# Tuning a nanobody against a bacterial SCP2 domain

The target was an SCP2 domain-containing protein from Bacillales, possibly just one domain of the full protein. Its site paired a helical face (target residues G5, R6, F9, E10, G12, E13 and Q16) with a stretch of strand (V51, A52, S53, W54, D55 and V56) and the loop residue K49.

Target sequence: MIGMGRLLFELGERLQGKAHLQFITAGWERSIRIVVDDSPSQWQLTIAKGVASWDVWTEEQPADLIIRGAEKQMQMLFGGDELVYVLAKEKVHIAGPLRDQLKLDAILRLTCR

The binder was a 118-residue nanobody, numbered sequentially rather than by an antibody scheme. All substitutions below are in the binder.

Starting sequence: QVQLQESGGGLVQAGGSLRLSCAASGTISRINRAGWYRQAPGKERELVAGILSNGETFYADSVKSRFTISRDNAKNTVYLQMNSLKPEDTAVYYCAALIIGRDPKRYWGQGTQVTVSS

Predicted structure:
Amino acid sequence: MIGMGRLLFELGERLQGKAHLQFITAGWERSIRIVVDDSPSQWQLTIAKGVASWDVWTEEQPADLIIRGAEKQMQMLFGGDELVYVLAKEKVHIAGPLRDQLKLDAILRLTCR
Amino acid sequence: QVQLQESGGGLVQAGGSLRLSCAASGTISRINRAGWYRQAPGKERELVAGILSNGETFYADSVKSRFTISRDNAKNTVYLQMNSLKPEDTAVYYCAALIIGRDPKRYWGQGTQVTVSS
């Protein structure tokens, strides 16, 4: 199991490597806070203009969406396997506007192999 | 507007060391994530090492314990210290960095050749 930083790094690589993802993220700029229940780290992922950037979360950064769950579920959610993603999605908590949740779901599924 | 320039490559004997540098120049707000990649002839480009904005690092299994990635944010520079070099480390090495600010964008350098002779 790789660390959350590497996991998110590799997610960003998959997003930037696919031209169709750059198209569907055009004009959609959102921040996602990732809260790992069994780890001290929290992450802020920003998707803008087909680029995923992320940093360690601070309370000064608002988020459009919040994903909370165990690190194992985050590995499954962001690891790039669609079947595993579907299983993990049922086990994490996602808060935020439904339209944004559906867009994020589409983006994450398209970054899978 | 931002350019990445690798340096420090060259020819080295097996068991030797090299230090690669990747300097970012131009209008830059902040380096978020950065990494070193390599591509040997006939192979796909592979991630060798990554460094995060919080300083956390990770490595490909093939270079773990021999290579060290680091960064100097004051100089906008990312480094790769390569120790105990092997002929299979021979490749063109590229840096990539995500520069964040108003328009976040990922940049690549042109690459630097590392050749390890036996």

Every structure and outcome here was computed, so each verdict on binding is a prediction from a modeled interface, not a measurement.

## 1. F58->L + L98->Y

In CDR2, F58 rested against the target's R6 and F9, while L98 in CDR3 lay on the target's V51 and S53. The mutant underperformed the starting design in silico by a wide margin.

No reliable pose emerged. Leucine may have covered the helix less well than a flat ring, or tyrosine may have crowded the strand.

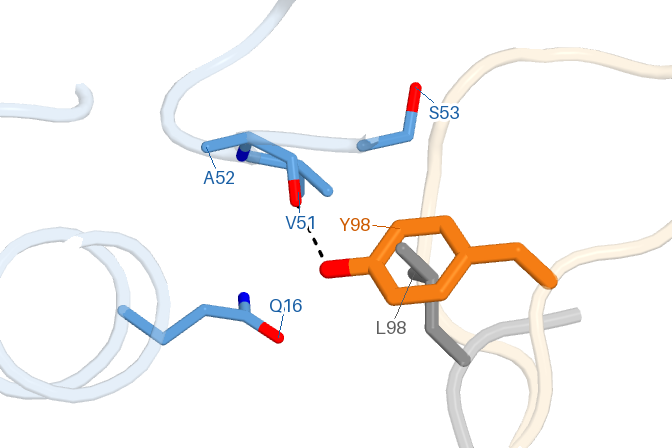
L98->Y near the target's Q16, V51, A52 and S53, with the old side chain gray, the new one orange and target residues blue. The close-ups each come from a single predicted structure, whose polar contacts are dashed; the text counts only contacts that most of the models share.

## 2. N32->F + Y59->I

N32 in CDR1 hydrogen-bonded to the backbone of the target's W54, and the backbone of Y59 in CDR2 bonded to the target's R6. The calculation strongly disfavored this pair.

The complex could not be modeled with confidence. Phenylalanine cannot make asparagine's side-chain hydrogen bonds, which offers one possible explanation.

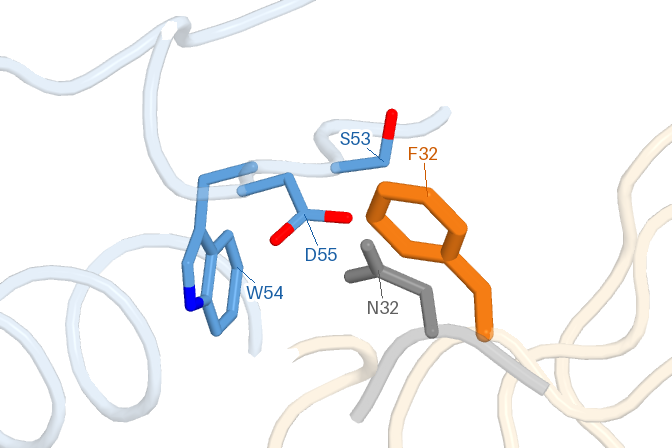
N32->F beside the target's S53, W54 and D55.

## 3. L52->Y + F58->I

L52 in CDR2 nestled among the target's G5, F9, W43 and W54, next to where F58 met the helix. Replacing both brought a predicted loss.

The binder's placement was uncertain. Tyrosine may have been too bulky for that hollow, though the missing ring at 58 could also have mattered.

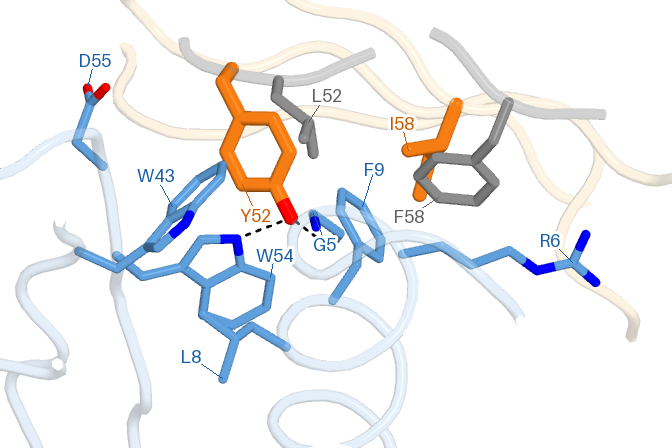
L52->Y and F58->I among the target's G5, R6, F9, W43 and W54.

## 4. N32->M + F58->L

This mutant changed the asparagine bonded to the target's W54 backbone and the ring lying on its R6 and F9. It underperformed in silico.

Again there was no trustworthy pose. Both positions had featured in earlier losses, but never alone, so their effects could not be separated.

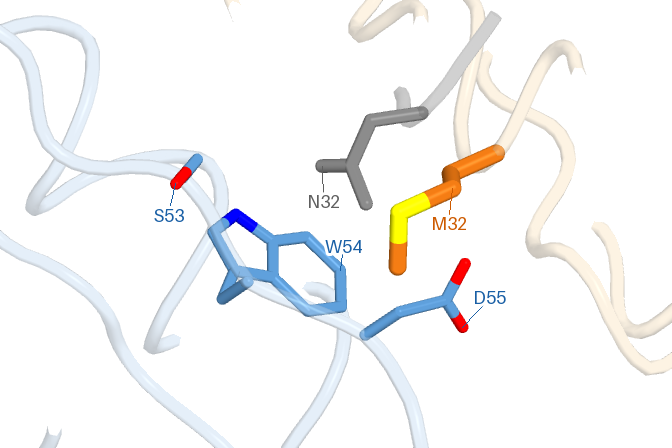
N32->M next to the target's S53, W54 and D55.

## 5. L52->I + R106->F

L52 touched the target's G5, F9, W43 and W54. R106 in CDR3 formed a salt bridge with the target's E13 and leaned on its Q16. The calculation favored the mutant, which became the best design so far.

I52 kept all four neighbors, and F106 stayed on Q16 without the salt bridge. The binder's Y37 gained packing on E13, and its P104 on the target's V51. Closer packing may have outweighed the lost charge pair, since exposed salt bridges often contribute little.

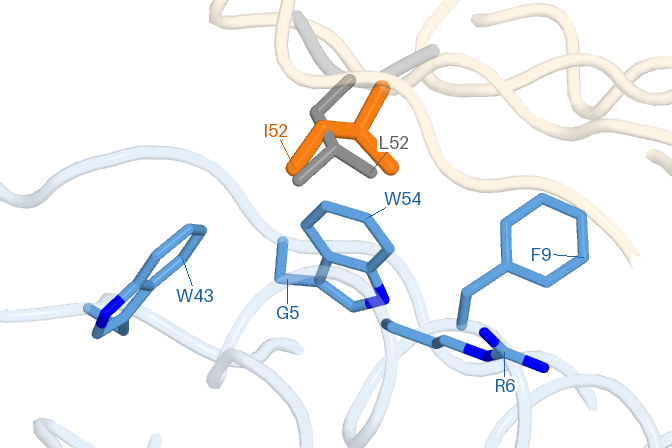
L52->I among the target's G5, R6, F9, W43 and W54.

## 6. S53->D + F58->S

The binder's S53, in CDR2, hydrogen-bonded to the target's D55, and F58 covered the target's R6 and F9. The result was a large predicted loss.

The nanobody adopted a different pose, in which neither new residue kept a steady contact. Aspartate would probably have repelled D55 in the old arrangement, and serine offered little to cover F9.

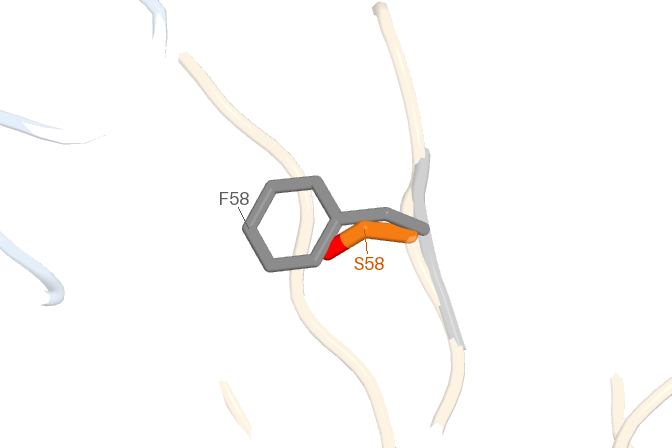
F58->S with the old binder laid onto the new pose, and no target residue near enough to draw.

## 7. L98->V + K105->G

L98 lay against the target's V51 and S53, whereas K105 in CDR3 had no lasting contact. The mutant was about level with the best design so far in silico and was not kept.

V98 reached only V51, which G105 also grazed. The binder's R33 gained packing on the target's G12 and a salt bridge to E13, while its D103 lost the target's K49 and its N54 lost V56. These changes may have canceled out.

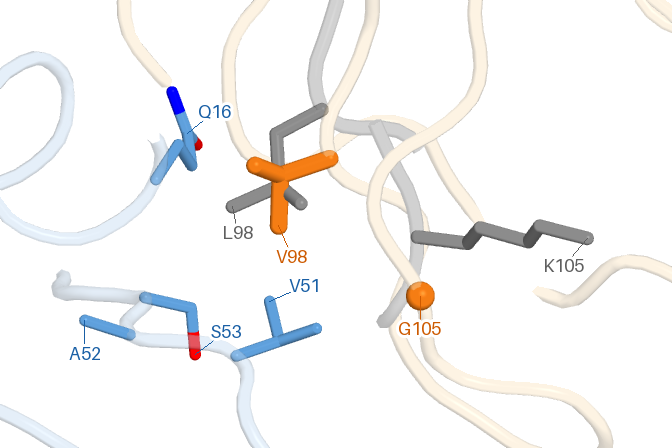
L98->V and K105->G near the target's Q16, V51, A52 and S53.

## 8. I52->L + N54->G + P104->Y + F106->R

I52 sat among the target's G5, F9, W43 and W54. The binder's N54, P104 and F106 touched the target's V56, V51 and Q16, respectively. This combination was heavily disfavored by the calculation.

It gave no dependable pose. Besides undoing mutant 5, it introduced a glycine and removed a proline, which may have loosened two loops.

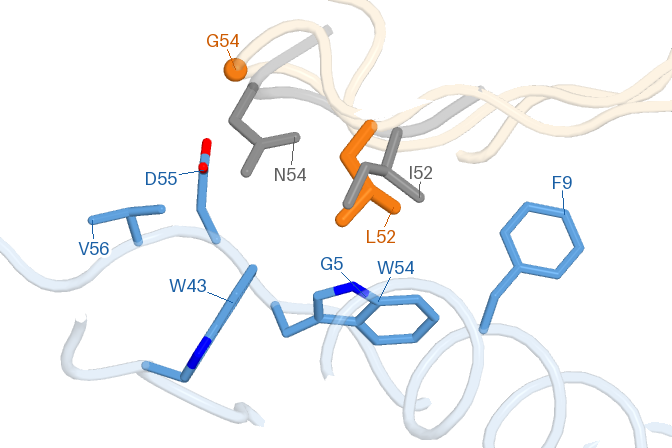
I52->L and N54->G near the target's F9, W43, W54, D55 and V56.

## 9. I52->T + N54->W + F58->L + F106->W

The three CDR2 residues spanned the target from R6 and F9 to W54 and V56, while F106 rested on its Q16. A steep predicted loss followed.

With no convincing pose, the cause stayed unclear. Two tryptophans may have been hard to accommodate, and the ring at 58 was gone again.

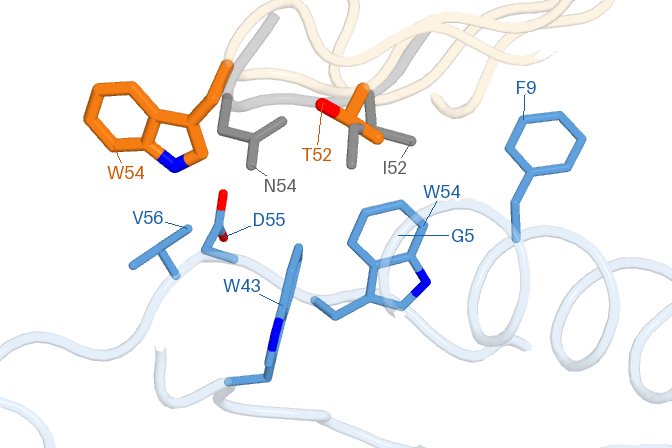
I52->T and N54->W laid onto the earlier pose, near the target's F9, W43, W54 and V56.

## 10. S29->F + R33->S

In CDR1, S29 had no steady partner. R33 lay on the target's F9 and W54 and hydrogen-bonded to its A52 backbone. The mutant outperformed in silico and became the best design so far.

F29 made no steady contact either, while S33 still touched F9 and W54 and bonded to the latter. The pose shifted, bringing the binder's Y37 onto F9, L47 onto E10 and L98 onto W54, though Y37 lost its hydrogen bond to E13. Removing the long arginine plausibly let the surfaces settle closer, but its effect was not isolated.

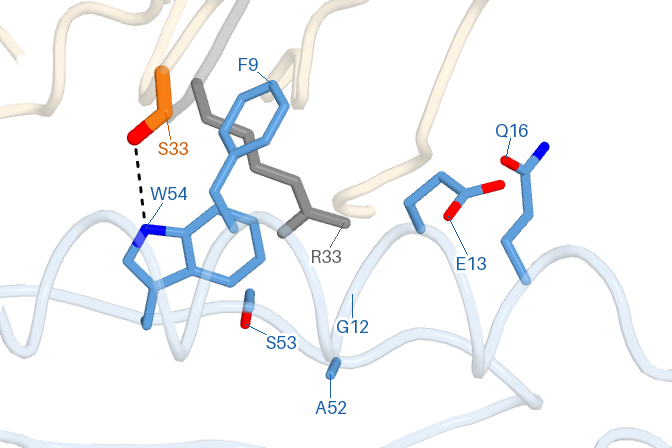
R33->S among the target's F9, E13, A52 and W54.

## 11. S33->R + F106->R

S33 touched the target's F9 and W54. F106 by now covered its F9, E13, Q16 and W54, with a backbone hydrogen bond to Q16. Restoring both arginines produced a large predicted loss.

Each formed a salt bridge with E13, but the three packing contacts gained in mutant 10 disappeared, and position 106 left F9 and W54. Pairing charges with E13 apparently could not make up for the lost packing.

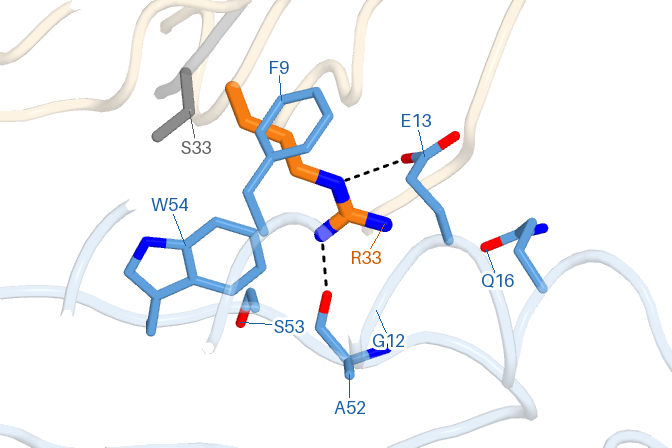
S33->R among the target's F9, G12, E13, A52 and W54.

## 12. I52->L + P104->R

In the shifted pose, I52 touched the target's G5 and W43, and P104 its S53. The calculation strongly disfavored the mutant.

L52 kept both contacts, and R104 added a hydrogen bond to the target's S53. However, the binder's N32 and S33 lost their bonds to W54, and D103 lost its salt bridge to K49. Replacing the rigid proline may have unsettled the neighboring contacts, though leucine could have contributed.

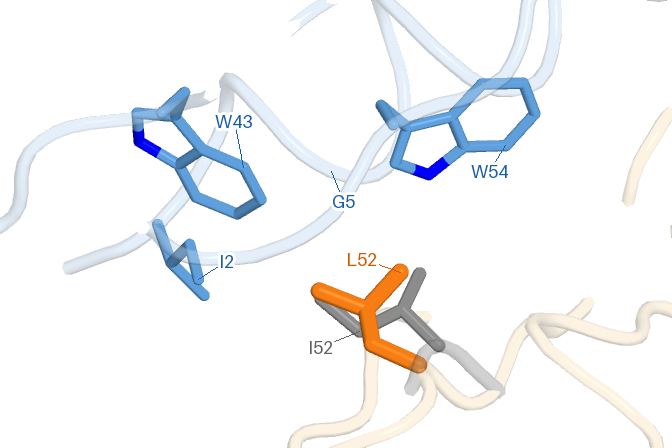
I52->L near the target's I2, G5, W43 and W54.

## 13. I52->L + F106->R

I52 contacted the target's G5 and W43, while F106 spread across its F9, E13, Q16 and W54. Reverting both underperformed badly in silico.

The model found no reliable pose. The pair introduced in mutant 5 thus still mattered with a serine at 33, probably because of how it packed.

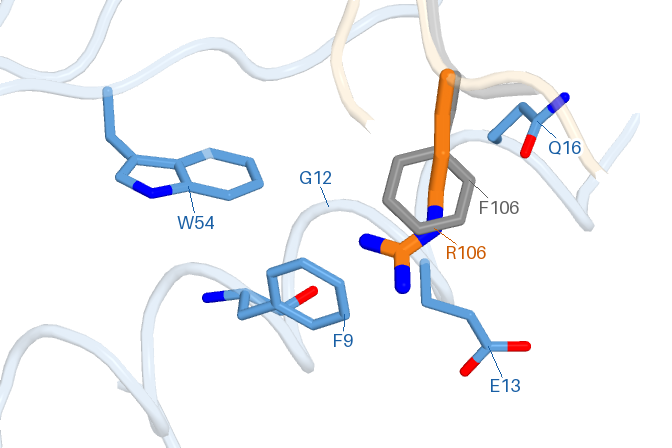
F106->R laid onto the earlier pose, near the target's F9, E13, Q16 and W54.

## 14. A34->M + S53->R + G101->T + F106->R

A34 in CDR1 brushed the target's F9, and the binder's S53 bonded to D55. G101 in CDR3 had no steady partner, while F106 covered the patch around the target's Q16. The predicted loss was large.

R53 formed a salt bridge with D55 and R106 with E13, but M34 made no lasting contact and T101 only grazed the target. The pose moved, separating the binder's S33 from W54 and Y37 from F9, and bringing D103 near the target's like-charged E29. New salt bridges again seemed a poor trade for packing.

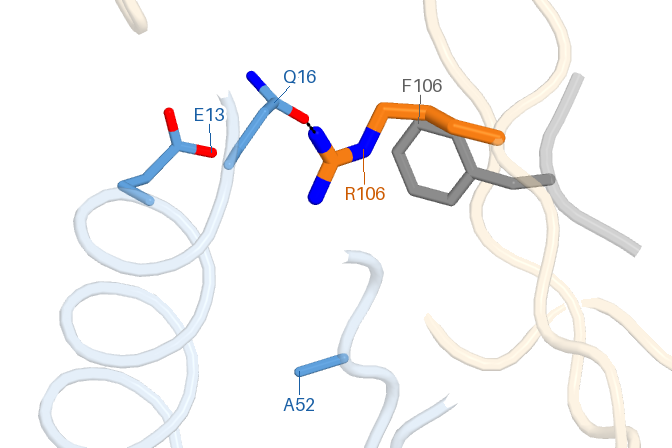
F106->R with the old binder laid onto the new pose, near the target's E13, Q16 and A52.

## 15. S53->P + F106->T

The binder's S53 supplied a hydrogen bond to the target's D55, and F106 lay over its F9, E13, Q16 and W54. This mutant was sharply disfavored by the calculation.

Its pose was uncertain. Proline has no hydroxyl to offer D55, and threonine was probably too small to replace the ring.

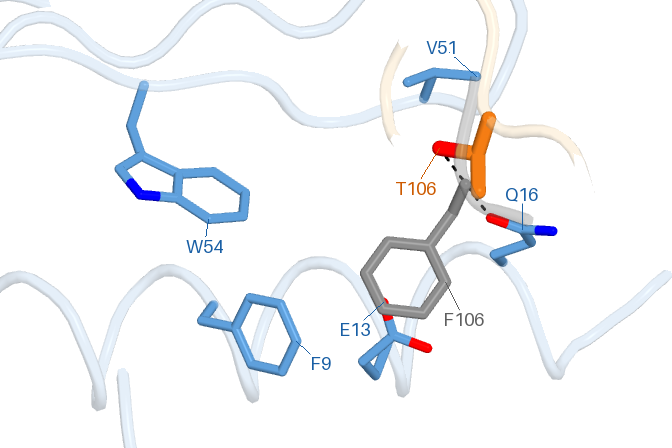
F106->T near the target's F9, E13, Q16, V51 and W54.

## 16. L98->Q + D103->W

L98 rested on the target's S53 and W54, and D103 in CDR3 formed a salt bridge with its K49. The mutant underperformed in silico.

Q98 kept both neighbors and bonded to the W54 backbone, while W103 lay against K49 without the charge pairing. The binder's S33 lost its bond to W54, and F106 its packing on Q16. One added hydrogen bond apparently did not offset these losses.

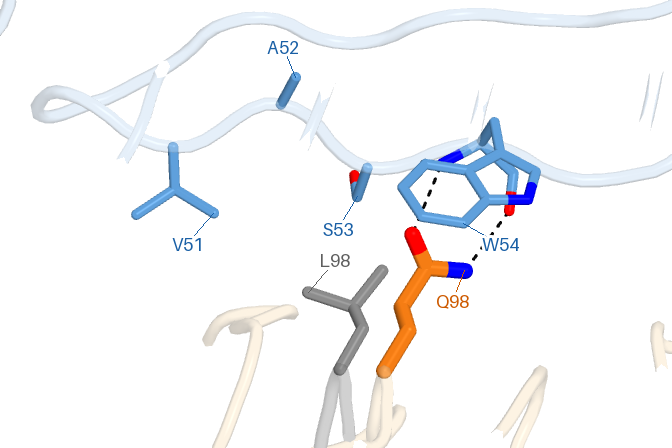
L98->Q beside the target's V51, A52, S53 and W54.

## 17. S33->V + I52->S + E56->N + A96->S

S33 touched the target's F9 and W54, and I52 its G5 and W43. E56 in CDR2 only skimmed the target's W43, as A96 in CDR3 did its F9. Together the substitutions gave a large predicted gain and were kept.

The pose shifted. V33 packed against the target's F9, S53 and W54, and S96 hydrogen-bonded to E13, as did Y37 once more. The binder's S52, N54 and N56 all bonded to D55, while its N32 and S53 lost their bonds to the strand. Surrounding D55 with neutral donors and removing a nearby negative charge probably helped, though no single substitution could be credited.

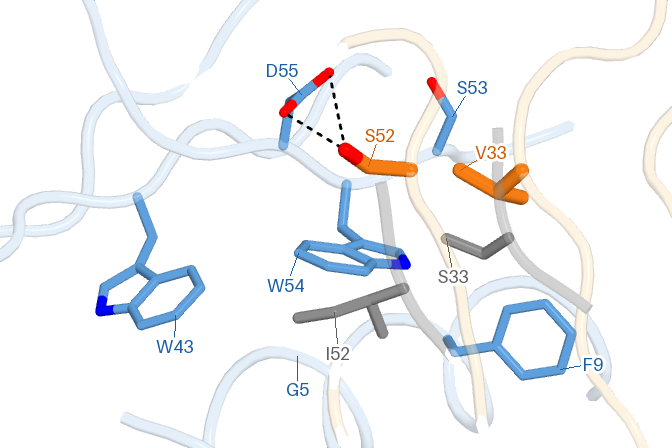
S33->V and I52->S near the target's F9, S53, W54 and D55.

## What this target wants from a binder

Mutant 17 was the best design overall, far ahead of the start in silico and with a confidently predicted interface. It carried S29->F + R33->V + L52->S + E56->N + A96->S + R106->F.

Final sequence: QVQLQESGGGLVQAGGSLRLSCAASGTIFRINVAGWYRQAPGKERELVAGISSNGNTFYADSVKSRFTISRDNAKNTVYLQMNSLKPEDTAVYYCSALIIGRDPKFYWGQGTQVTVSS

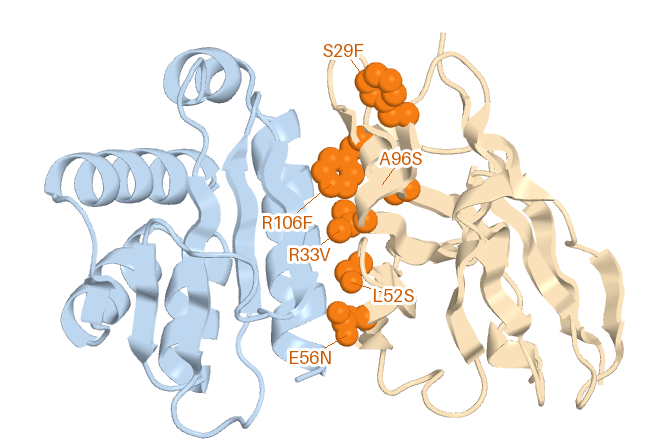
The final complex, with the target pale blue, the binder pale orange and side chains that differ from the start as orange spheres.

The predictions favored nonpolar cover for the target's F9 and W54. The binder's V33 and F58 touched both, and Y37, L47 and F106 also gathered around F9. Position 33 did best with a small side chain, and positions 58 and 106 with phenylalanine. Along the strand, the binder's L98 and P104 covered V51.

For the target's acidic residues, the predictions favored neutral hydrogen-bond donors: S52, N54 and N56 around D55, and Y37 and S96 at E13. Position 52 depended on context, carrying isoleucine in earlier poses and serine in the last.

The calculations argued against returning arginine to 33 or 106, removing the ring at 58, or placing an acid beside the target's D55. Because substitutions always came in groups, these remain inferences about predicted binding.